Side-chain changes in a nanobody against holo-[acyl-carrier-protein] synthase

The starting design was a nanobody that sat against helices and an adjoining loop of holo-[acyl-carrier-protein] synthase from Planctomycetota. All structures and binding effects described here were computed, not measured. Numbering is sequential along each chain.

Target: MQVIGHGIDLVDVERIEDMLERHGTRFIERCFTVREQMYCESSPGSRSQRYAARFAAKEAVFKALGTGLVEGMAFSQIEVVREPDGRPWIQLQGRVSEVASNLGITQWQVSLSHIATHATASAIAQGAPPA

Starting nanobody: QVQLQESGGGLVQAGGSLRLSCAASGRTFSINTMGWFRQAPGKEREFVAAINLGVGSTYDADSVKGRFAISRDNAKNTVYLQMNSLKPEDTAVYYCAASRDVFLTEEEFGVDYWGQGTQVTVSS

A model of the two together, with the target as the first chain:
């Protein structure tokens, strides 16, 4: 099991607040899964930070892939899922999942953190690079 | 902040070519993606093409695929849009866009900076 890629991203929470305000439902539905939306919306006091952390995680995943933008990819194809104990993990679908599979990626390690003003995420892709 | 300056717009006959440039200045180290949007009279602004400045990968809208090519010169933080086989439907104001994100989306989410726009007019 090798590290195939590592991505990190730092996001200004105010930037995410601006996106939520200007684009509303279109931004939310295009970039976040229903399960992510349920989690972020469940805490009004940390709503923006939760969205920002998930945005940062998706950016970190794209950076770890290292391919740049590939046609058919979308933010909603990367889902930050929480274990019952609160540990996050990554579930991929669609074109993002296909690209990850073609790179030999079989699992992800992810960590998210935020303060009132900033959110950050780290994503490590692991697997066996193809021959 | 970041300032974007477009150049290269103008009048051209159908079937012709034009090359747009966008020079970024200021705190450009934070920019990961640059691209082009366009707006025709009476229509919504639409995505044209984008390039990831680090990796160099590109992405084009279906309406321009095969005719337009985006490229970069990272030494000057400049991107170019080569427009070939121009059609009257390509007539629009073309806007340079820049983002801190690793890609731009068609819905303009995450565009941090816009240029002032340059007019491209394609005559019959």
């Amino acid at each position: 099991m090798q590290v195939i890629g590592h991505g990190i991203d730092l996001v200004d929470v105010e930037r995410i607040e601006d996106m939520l305000e200007r684009h509303g439902t279109r931004f939310i539905e295009r970039c976040f899964t229903v399960r992510e939306q349920m989690y972020c919306e469940s805490s009004p006091g940390s709503r923006s930070q939760r969205y920002a952390a998930r945005f940062a995680a998706k950016e970190a995943v794209f950076k770890a892939l290292g391919t740049g933008l590939v046609e058919g990819m979308a933010f909603s194809q990367i889902e930050v899922v929480r274990e019952p104990d609160g540990r996050p993990w990554i579930q991929l679908q669609g074109r993002v999942s296909e690209v990850a599979s073609n790179l030999g990626i079989t699992q992800w390690q992810v960590s998210l953190s935020h303060i009132a003003t900033h959110a950050t995420a780290s994503a490590i892709a692991q697997g066996a690079p193809p021959a | 902040q970041v300032q974007l300056q477009e150049s290269g717009g103008g009048l051209v006959q159908a079937g012709g070519s034009l090359r747009l440039s966008c020079a970024a200045s200021g705190r450009t180290f934070s920019i990961n993606t640059m691209g082009w949007f366009r707006q025709a009279p009476g229509k919504e602004r639409e995505f044209v093409a984008a390039i990831n400045l680090g990796v160099g990968s590109t992405y084009d809208a279906d309406s321009v695929k095969g005719r337009f090519a985006i490229s970069r010169d990272n030494a000057k933080n400049t991107v170019y849009l080569q427009m070939n086989s121009l059609k009257p439907e390509d007539t629009a104001v073309y806007y340079c866009a820049a983002s801190r994100d690793v890609f731009l989306t068609e819905e303009e989410f995450g565009v941090d900076y816009w240029g002032q726009g340059t007019q491209v007019t394609v005559s019959s």

The binder's CDR3 loop supplied most of the interface. Its Asp101 and Asp112 formed salt bridges with target Arg15, and its Glu107 with target Arg30, while its Phe103 and Phe109 lay against separate patches containing aromatic residues. The CDR2 loop met target Leu69, and framework Lys65 paired with target Glu71. This design was the initial running best.

The first variant changed valine 55 to asparagine in CDR2 and glutamate 107 to asparagine in CDR3, and was predicted to weaken binding. Binder Asn55 lost valine's faint contact with the target loop. Binder Asn107 touched target Phe75 but traded the salt bridge to target Arg30 for a hydrogen bond to its backbone. The pose shifted, and other salt bridges broke.

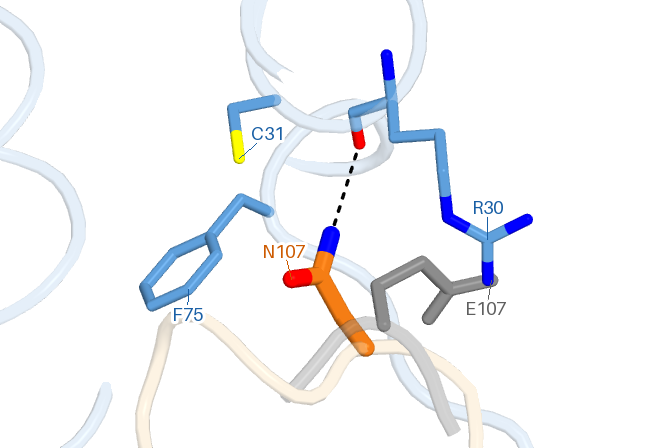
Glutamate 107 (old, gray) to asparagine (new, orange) is shown near target Arg30 and Phe75 (blue), with the old binder laid onto the new pose. Throughout, dashed lines are the polar contacts of just the one model drawn; the text follows the consensus of the predictions, so the two can differ.

Changing serine 57 to asparagine in CDR2 and phenylalanine 109 to lysine in CDR3 was expected to hurt badly. The serine had hydrogen-bonded to the backbone of target Leu69, and the ring had nestled among target His23, Arg26, Phe27, Arg30 and Cys31. Those arginines might repel lysine, but the variant could not be placed reliably.

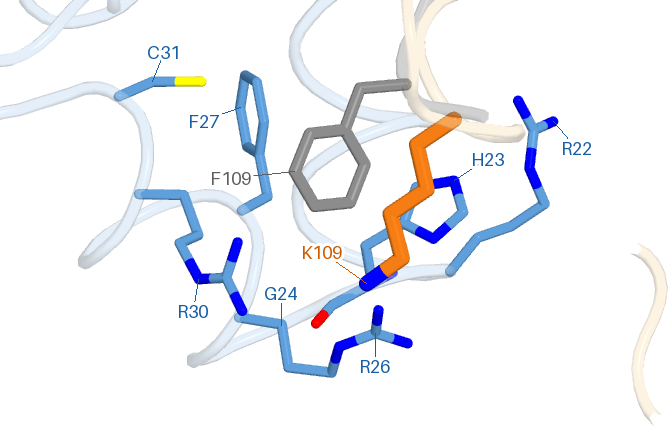
Phenylalanine 109 to lysine is overlaid on the earlier pose near target Arg26, Phe27 and Arg30.

With aspartate 101 to tyrosine and phenylalanine 103 to valine, both in CDR3, the modelled interaction got weaker. Tyrosine stayed against target Phe55 and Glu59 but lost the salt bridge to target Arg15. Valine still reached target Phe62, Leu69 and Phe75, though with less hydrophobic surface to offer. Either change could have been responsible.

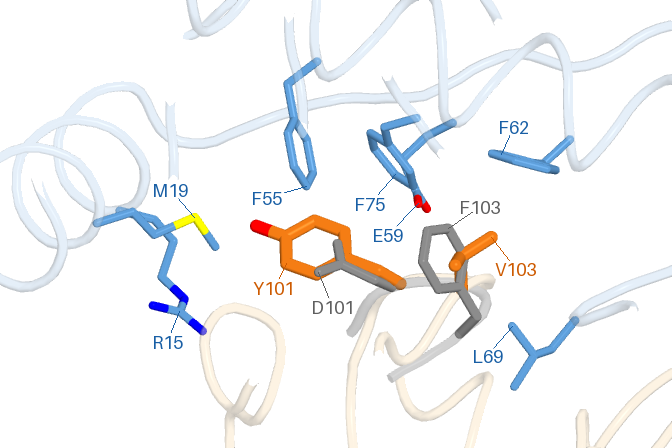
Aspartate 101 to tyrosine and phenylalanine 103 to valine appear with target Arg15, Phe55 and Phe62.

Tyrosine 59 to histidine in CDR2, with aspartate 101 to glutamate, was predicted to weaken binding. Histidine kept contact with target Leu69 and added target Glu71. The longer acid at 101 still paired with target Arg15 but now lay near target Asp9 as well as Glu59, suggesting extra repulsion.

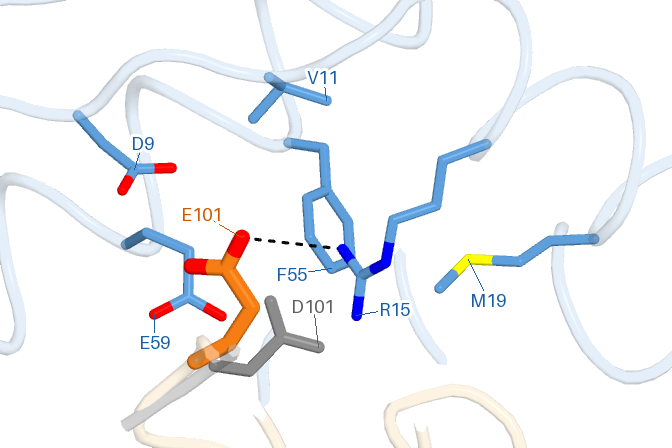
Aspartate 101 to glutamate appears among target Asp9, Arg15 and Glu59.

Valine 55 to leucine left predicted binding essentially unchanged. Valine had grazed the target loop from Gly66 to Gly68, and the longer leucine rested against Gly66 and Thr67 of that loop. The closer contact apparently added little, and the change was not kept.

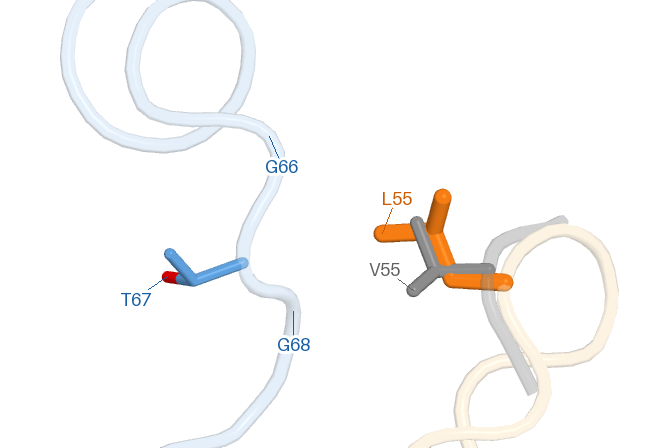
Valine 55 to leucine is shown beside target Gly66, Thr67 and Gly68.

Arginine 100 to leucine in CDR3, paired with aspartate 101 to glutamate, was expected to hurt. Leucine removed a positive charge near target Arg15 but found no lasting contact. Glutamate again approached target Asp9 and Glu59, and binder Gly110 lost its backbone hydrogen bond to target Arg15. Any relief of repulsion seemed outweighed.

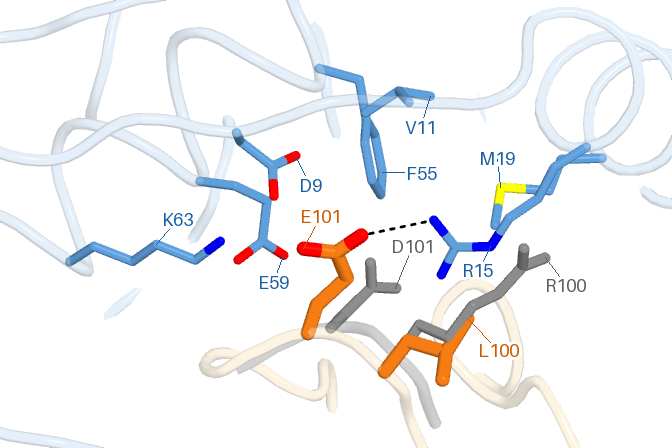
Arginine 100 to leucine and aspartate 101 to glutamate appear with target Asp9, Arg15 and Glu59.

Valine 102 to tryptophan in CDR3 was predicted to strengthen binding. Tryptophan preserved valine's backbone hydrogen bond to target Glu59 and its contact with target Lys63. It also lay against target Phe62 and hydrogen-bonded to that residue's backbone. An indole offers both a broad face and a hydrogen-bond donor, which probably suited this site. This variant became the running best.

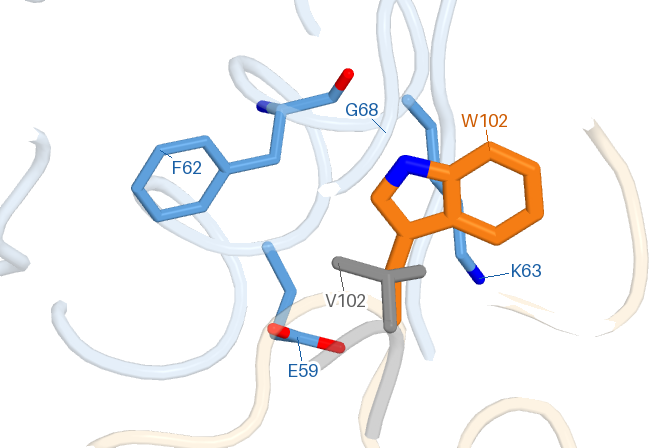
Valine 102 to tryptophan is shown with target Glu59, Phe62 and Lys63.

Changing that tryptophan 102 to lysine made the modelled interaction much weaker. Lysine held none of the contacts with target Glu59, Phe62 or Lys63, the pose moved, and binder Ser57 lost its hydrogen bonds to the target loop. A flexible, positive chain seemed a poor substitute for a ring beside target Lys63.

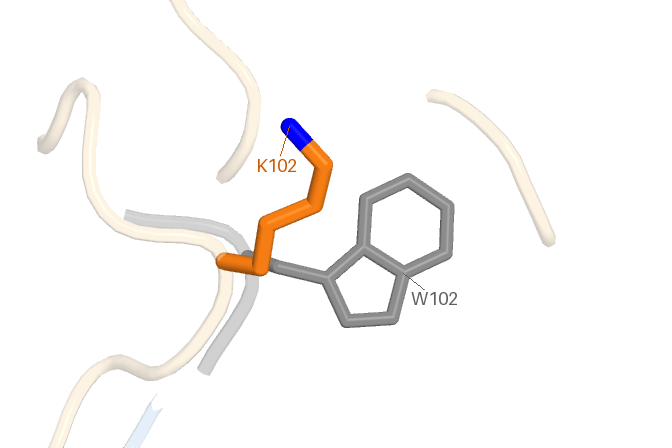
Tryptophan 102 to lysine is shown with the old binder on the new pose and no target residue near enough to draw.

Serine 99 to leucine and arginine 100 to methionine, both in CDR3, were expected to hurt greatly. Leucine lost serine's slight contact with target Arg15, while methionine lay against that arginine without the former charge conflict. Binder Ser57 lost packing against target Gly68 and Leu69, but these differences did not readily explain so large an effect.

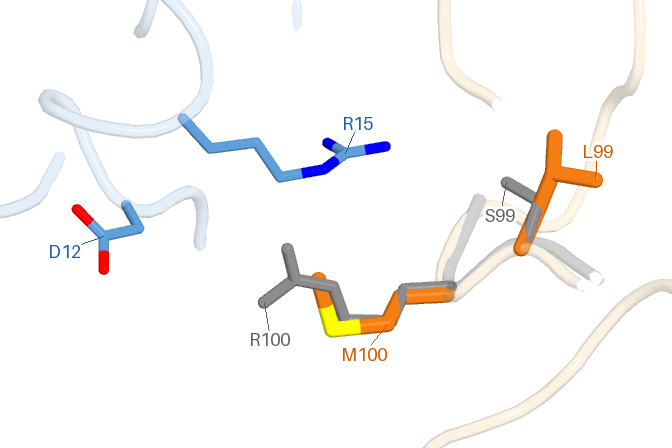
Serine 99 to leucine and arginine 100 to methionine appear near target Asp12 and Arg15.

Predicted binding weakened sharply with asparagine 52 to glutamine in CDR2 and aspartate 101 to tyrosine. Glutamine gave up asparagine's contact with target Gly68. Tyrosine reached target Met19 but forfeited the salt bridge to target Arg15. Binder Phe103 also lost touch with target Met73 and Ala74, so the added bulk may have disturbed its seating.

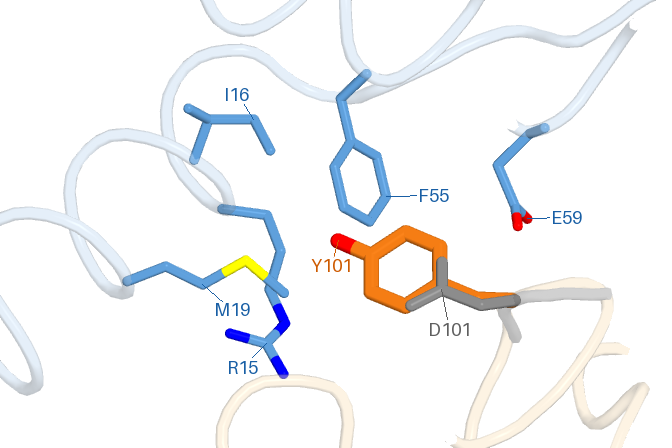
Aspartate 101 to tyrosine is shown among target Arg15, Met19, Phe55 and Glu59.

Phenylalanine 103 to glycine and aspartate 112 to glutamate, both in CDR3, were predicted to weaken binding. Glycine kept the backbone hydrogen bond to target Glu59 but had no side chain for target Phe62, Leu69, Met73, Ala74 and Phe75. Glutamate merely brushed target Arg15, losing the salt bridge. New contacts from binder Leu104 to target Phe55 and Phe75 perhaps cushioned the loss.

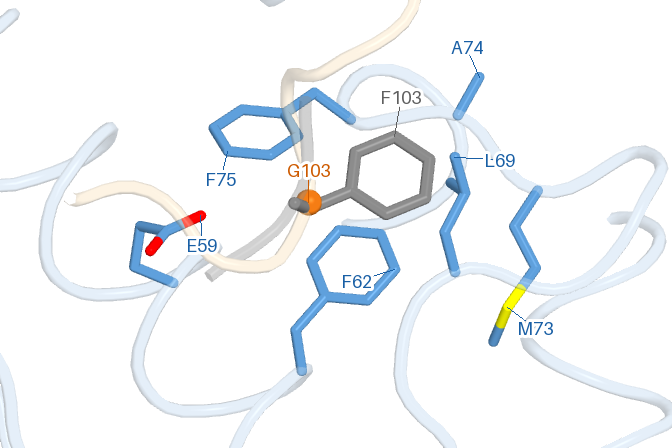
Phenylalanine 103 to glycine appears with target Phe62, Leu69, Met73 and Phe75.

Isoleucine 31 to leucine in CDR1, with aspartate 101 to asparagine, was expected to help. Neither residue at binder position 31 engaged the target steadily. Asparagine replaced the salt bridge to target Arg15 with a hydrogen bond, stayed against target Phe55, and removed a negative charge beside target Glu59. That relief was a plausible cause, although neither change was tried alone. Both entered the running best.

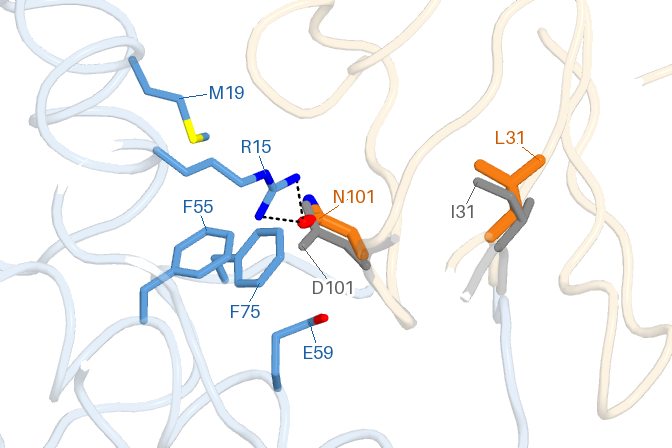
Isoleucine 31 to leucine and aspartate 101 to asparagine are shown with target Arg15, Phe55 and Glu59.

The modelled interaction got stronger with threonine 58 to serine in CDR2 and glutamate 108 to tryptophan in CDR3. Their own contacts did not explain this: serine, like threonine, only skimmed target Leu69, and tryptophan lost glutamate's faint contact with target His23. The effect may have been indirect, since binder Asn52 and Leu104 now met target Leu69 and binder Ser99 hydrogen-bonded to target Arg15. Both changes were carried forward.

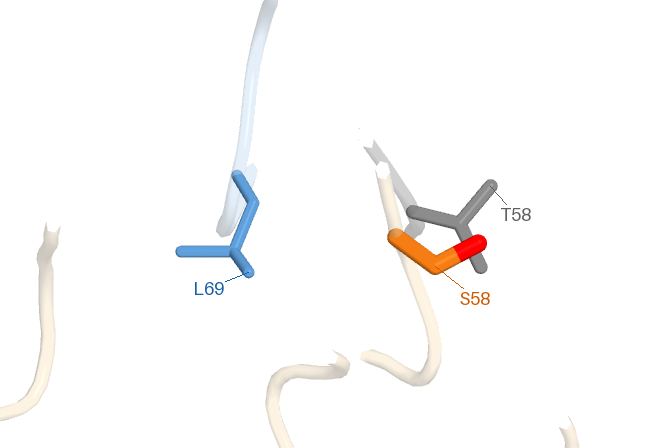
Threonine 58 to serine is shown beside target Leu69.

Asparagine 101 to arginine and leucine 104 to tyrosine, both in CDR3, were predicted to weaken binding greatly. Arginine formed salt bridges with target Asp9 and Glu59, but put positive charge beside target Arg15, asparagine's former partner. Tyrosine left target Leu69 for target Glu59 and Phe62. The pose shifted and CDR2 lost contacts, which the new salt bridges apparently could not offset.

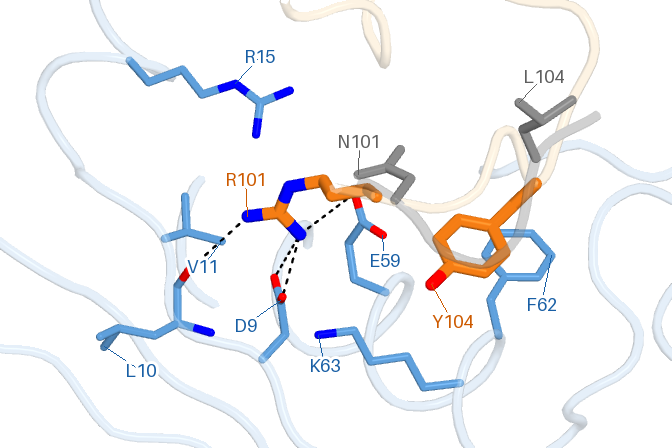
Asparagine 101 to arginine and leucine 104 to tyrosine appear near target Asp9, Arg15 and Glu59, with the old binder on the new pose.

Asparagine 52 to isoleucine and valine 55 to glutamine were expected to hurt severely. The original CDR2 residues had together covered the target loop from Thr67 to Leu69. No dependable pose emerged, so a spoiled fit against that loop remained only a possibility.

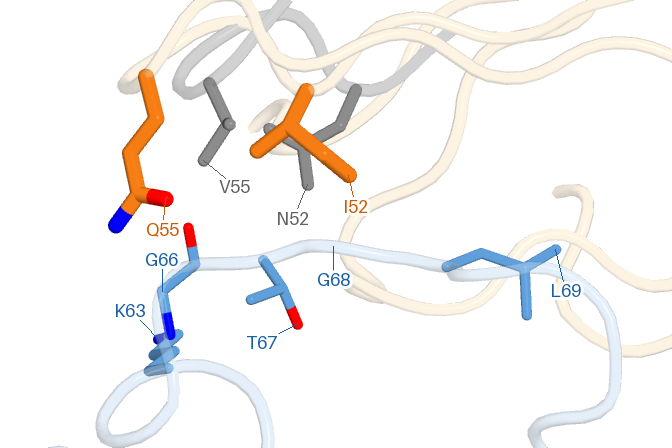
Asparagine 52 to isoleucine and valine 55 to glutamine are overlaid on the earlier pose near target Thr67, Gly68 and Leu69.

With isoleucine 51 to tryptophan and tyrosine 59 to phenylalanine in CDR2, the modelled interaction got much weaker. Tryptophan, like isoleucine, hardly reached target Leu69, while phenylalanine kept tyrosine's contact there and added target Glu71. Binder Val55 parted from target Gly68, and binder Ser57 lost its hydrogen bond to the backbone of target Thr67. The bulky indole may have distorted CDR2, though its effect was not isolated.

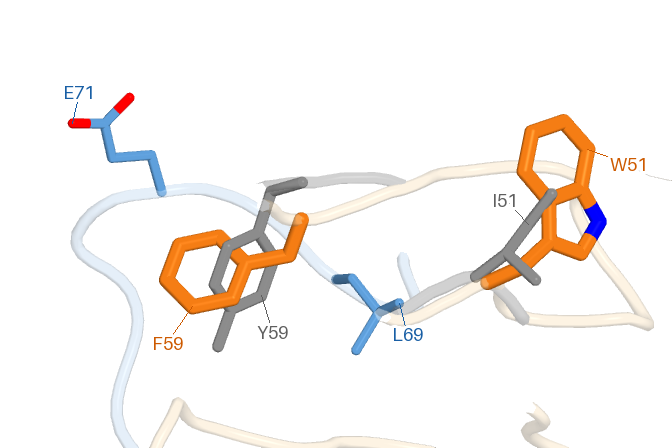
Isoleucine 51 to tryptophan and tyrosine 59 to phenylalanine appear with target Leu69 and Glu71.

Phenylalanine 103 to threonine was predicted to weaken binding sharply. Threonine retained the backbone hydrogen bond to target Glu59 and touched target Phe62 and Phe75, but no longer reached target Leu69, Met73 or Ala74. Binder Asn52 and Val55 also lost contacts, suggesting that the ring had helped seat CDR2 against the same loop.

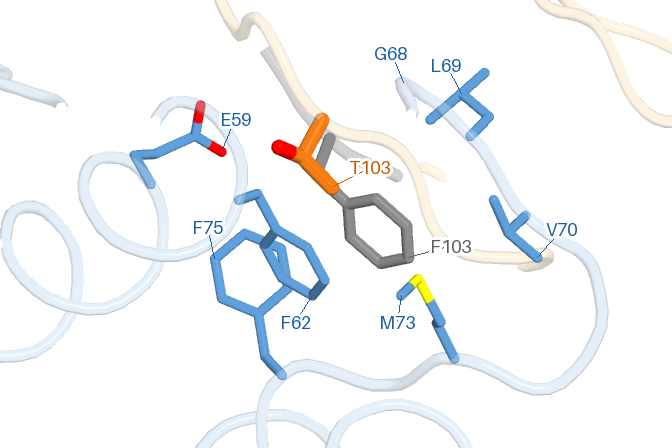
Phenylalanine 103 to threonine is shown among target Phe62, Leu69, Met73 and Phe75.

The best design overall combined isoleucine 31 to leucine, threonine 58 to serine, aspartate 101 to asparagine, valine 102 to tryptophan and glutamate 108 to tryptophan. It was predicted to bind much more strongly than the starting design, and its interface was modelled with confidence.

Final nanobody: QVQLQESGGGLVQAGGSLRLSCAASGRTFSLNTMGWFRQAPGKEREFVAAINLGVGSSYDADSVKGRFAISRDNAKNTVYLQMNSLKPEDTAVYYCAASRNWFLTEEWFGVDYWGQGTQVTVSS

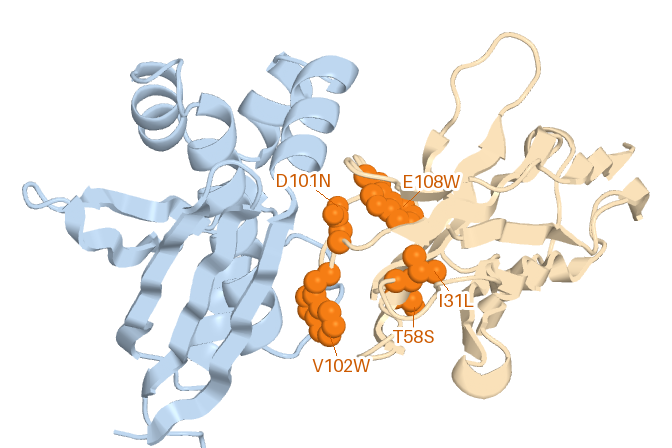
The whole final complex shows the target in pale blue, the binder in pale orange and the changed side chains as orange spheres.

For this target, the predictions favored an aromatic core in CDR3: tryptophan at 102 against target Phe62 and Lys63, phenylalanine at 103 in the hydrophobic patch around target Leu69 and Phe75, and phenylalanine at 109 beside target Phe27. Single changes supported the choices at 102 and 103, while 109 was altered only in a pair. At binder position 101, between the opposite charges of target Arg15 and Glu59, they favored small, neutral, polar asparagine. Around this core, the favored design kept Glu107 and Asp112 paired with target arginines, and Asn52, Val55, Ser57 and Tyr59 fitted against the target loop, with leucine tolerated at 55.

The predictions disfavored lysine at 102 and variants with smaller residues at 103, glutamate, tyrosine or arginine at 101, or replacements at 52. New contacts alone were a poor guide, since several variants gained them while losing established ones and were expected to bind more weakly.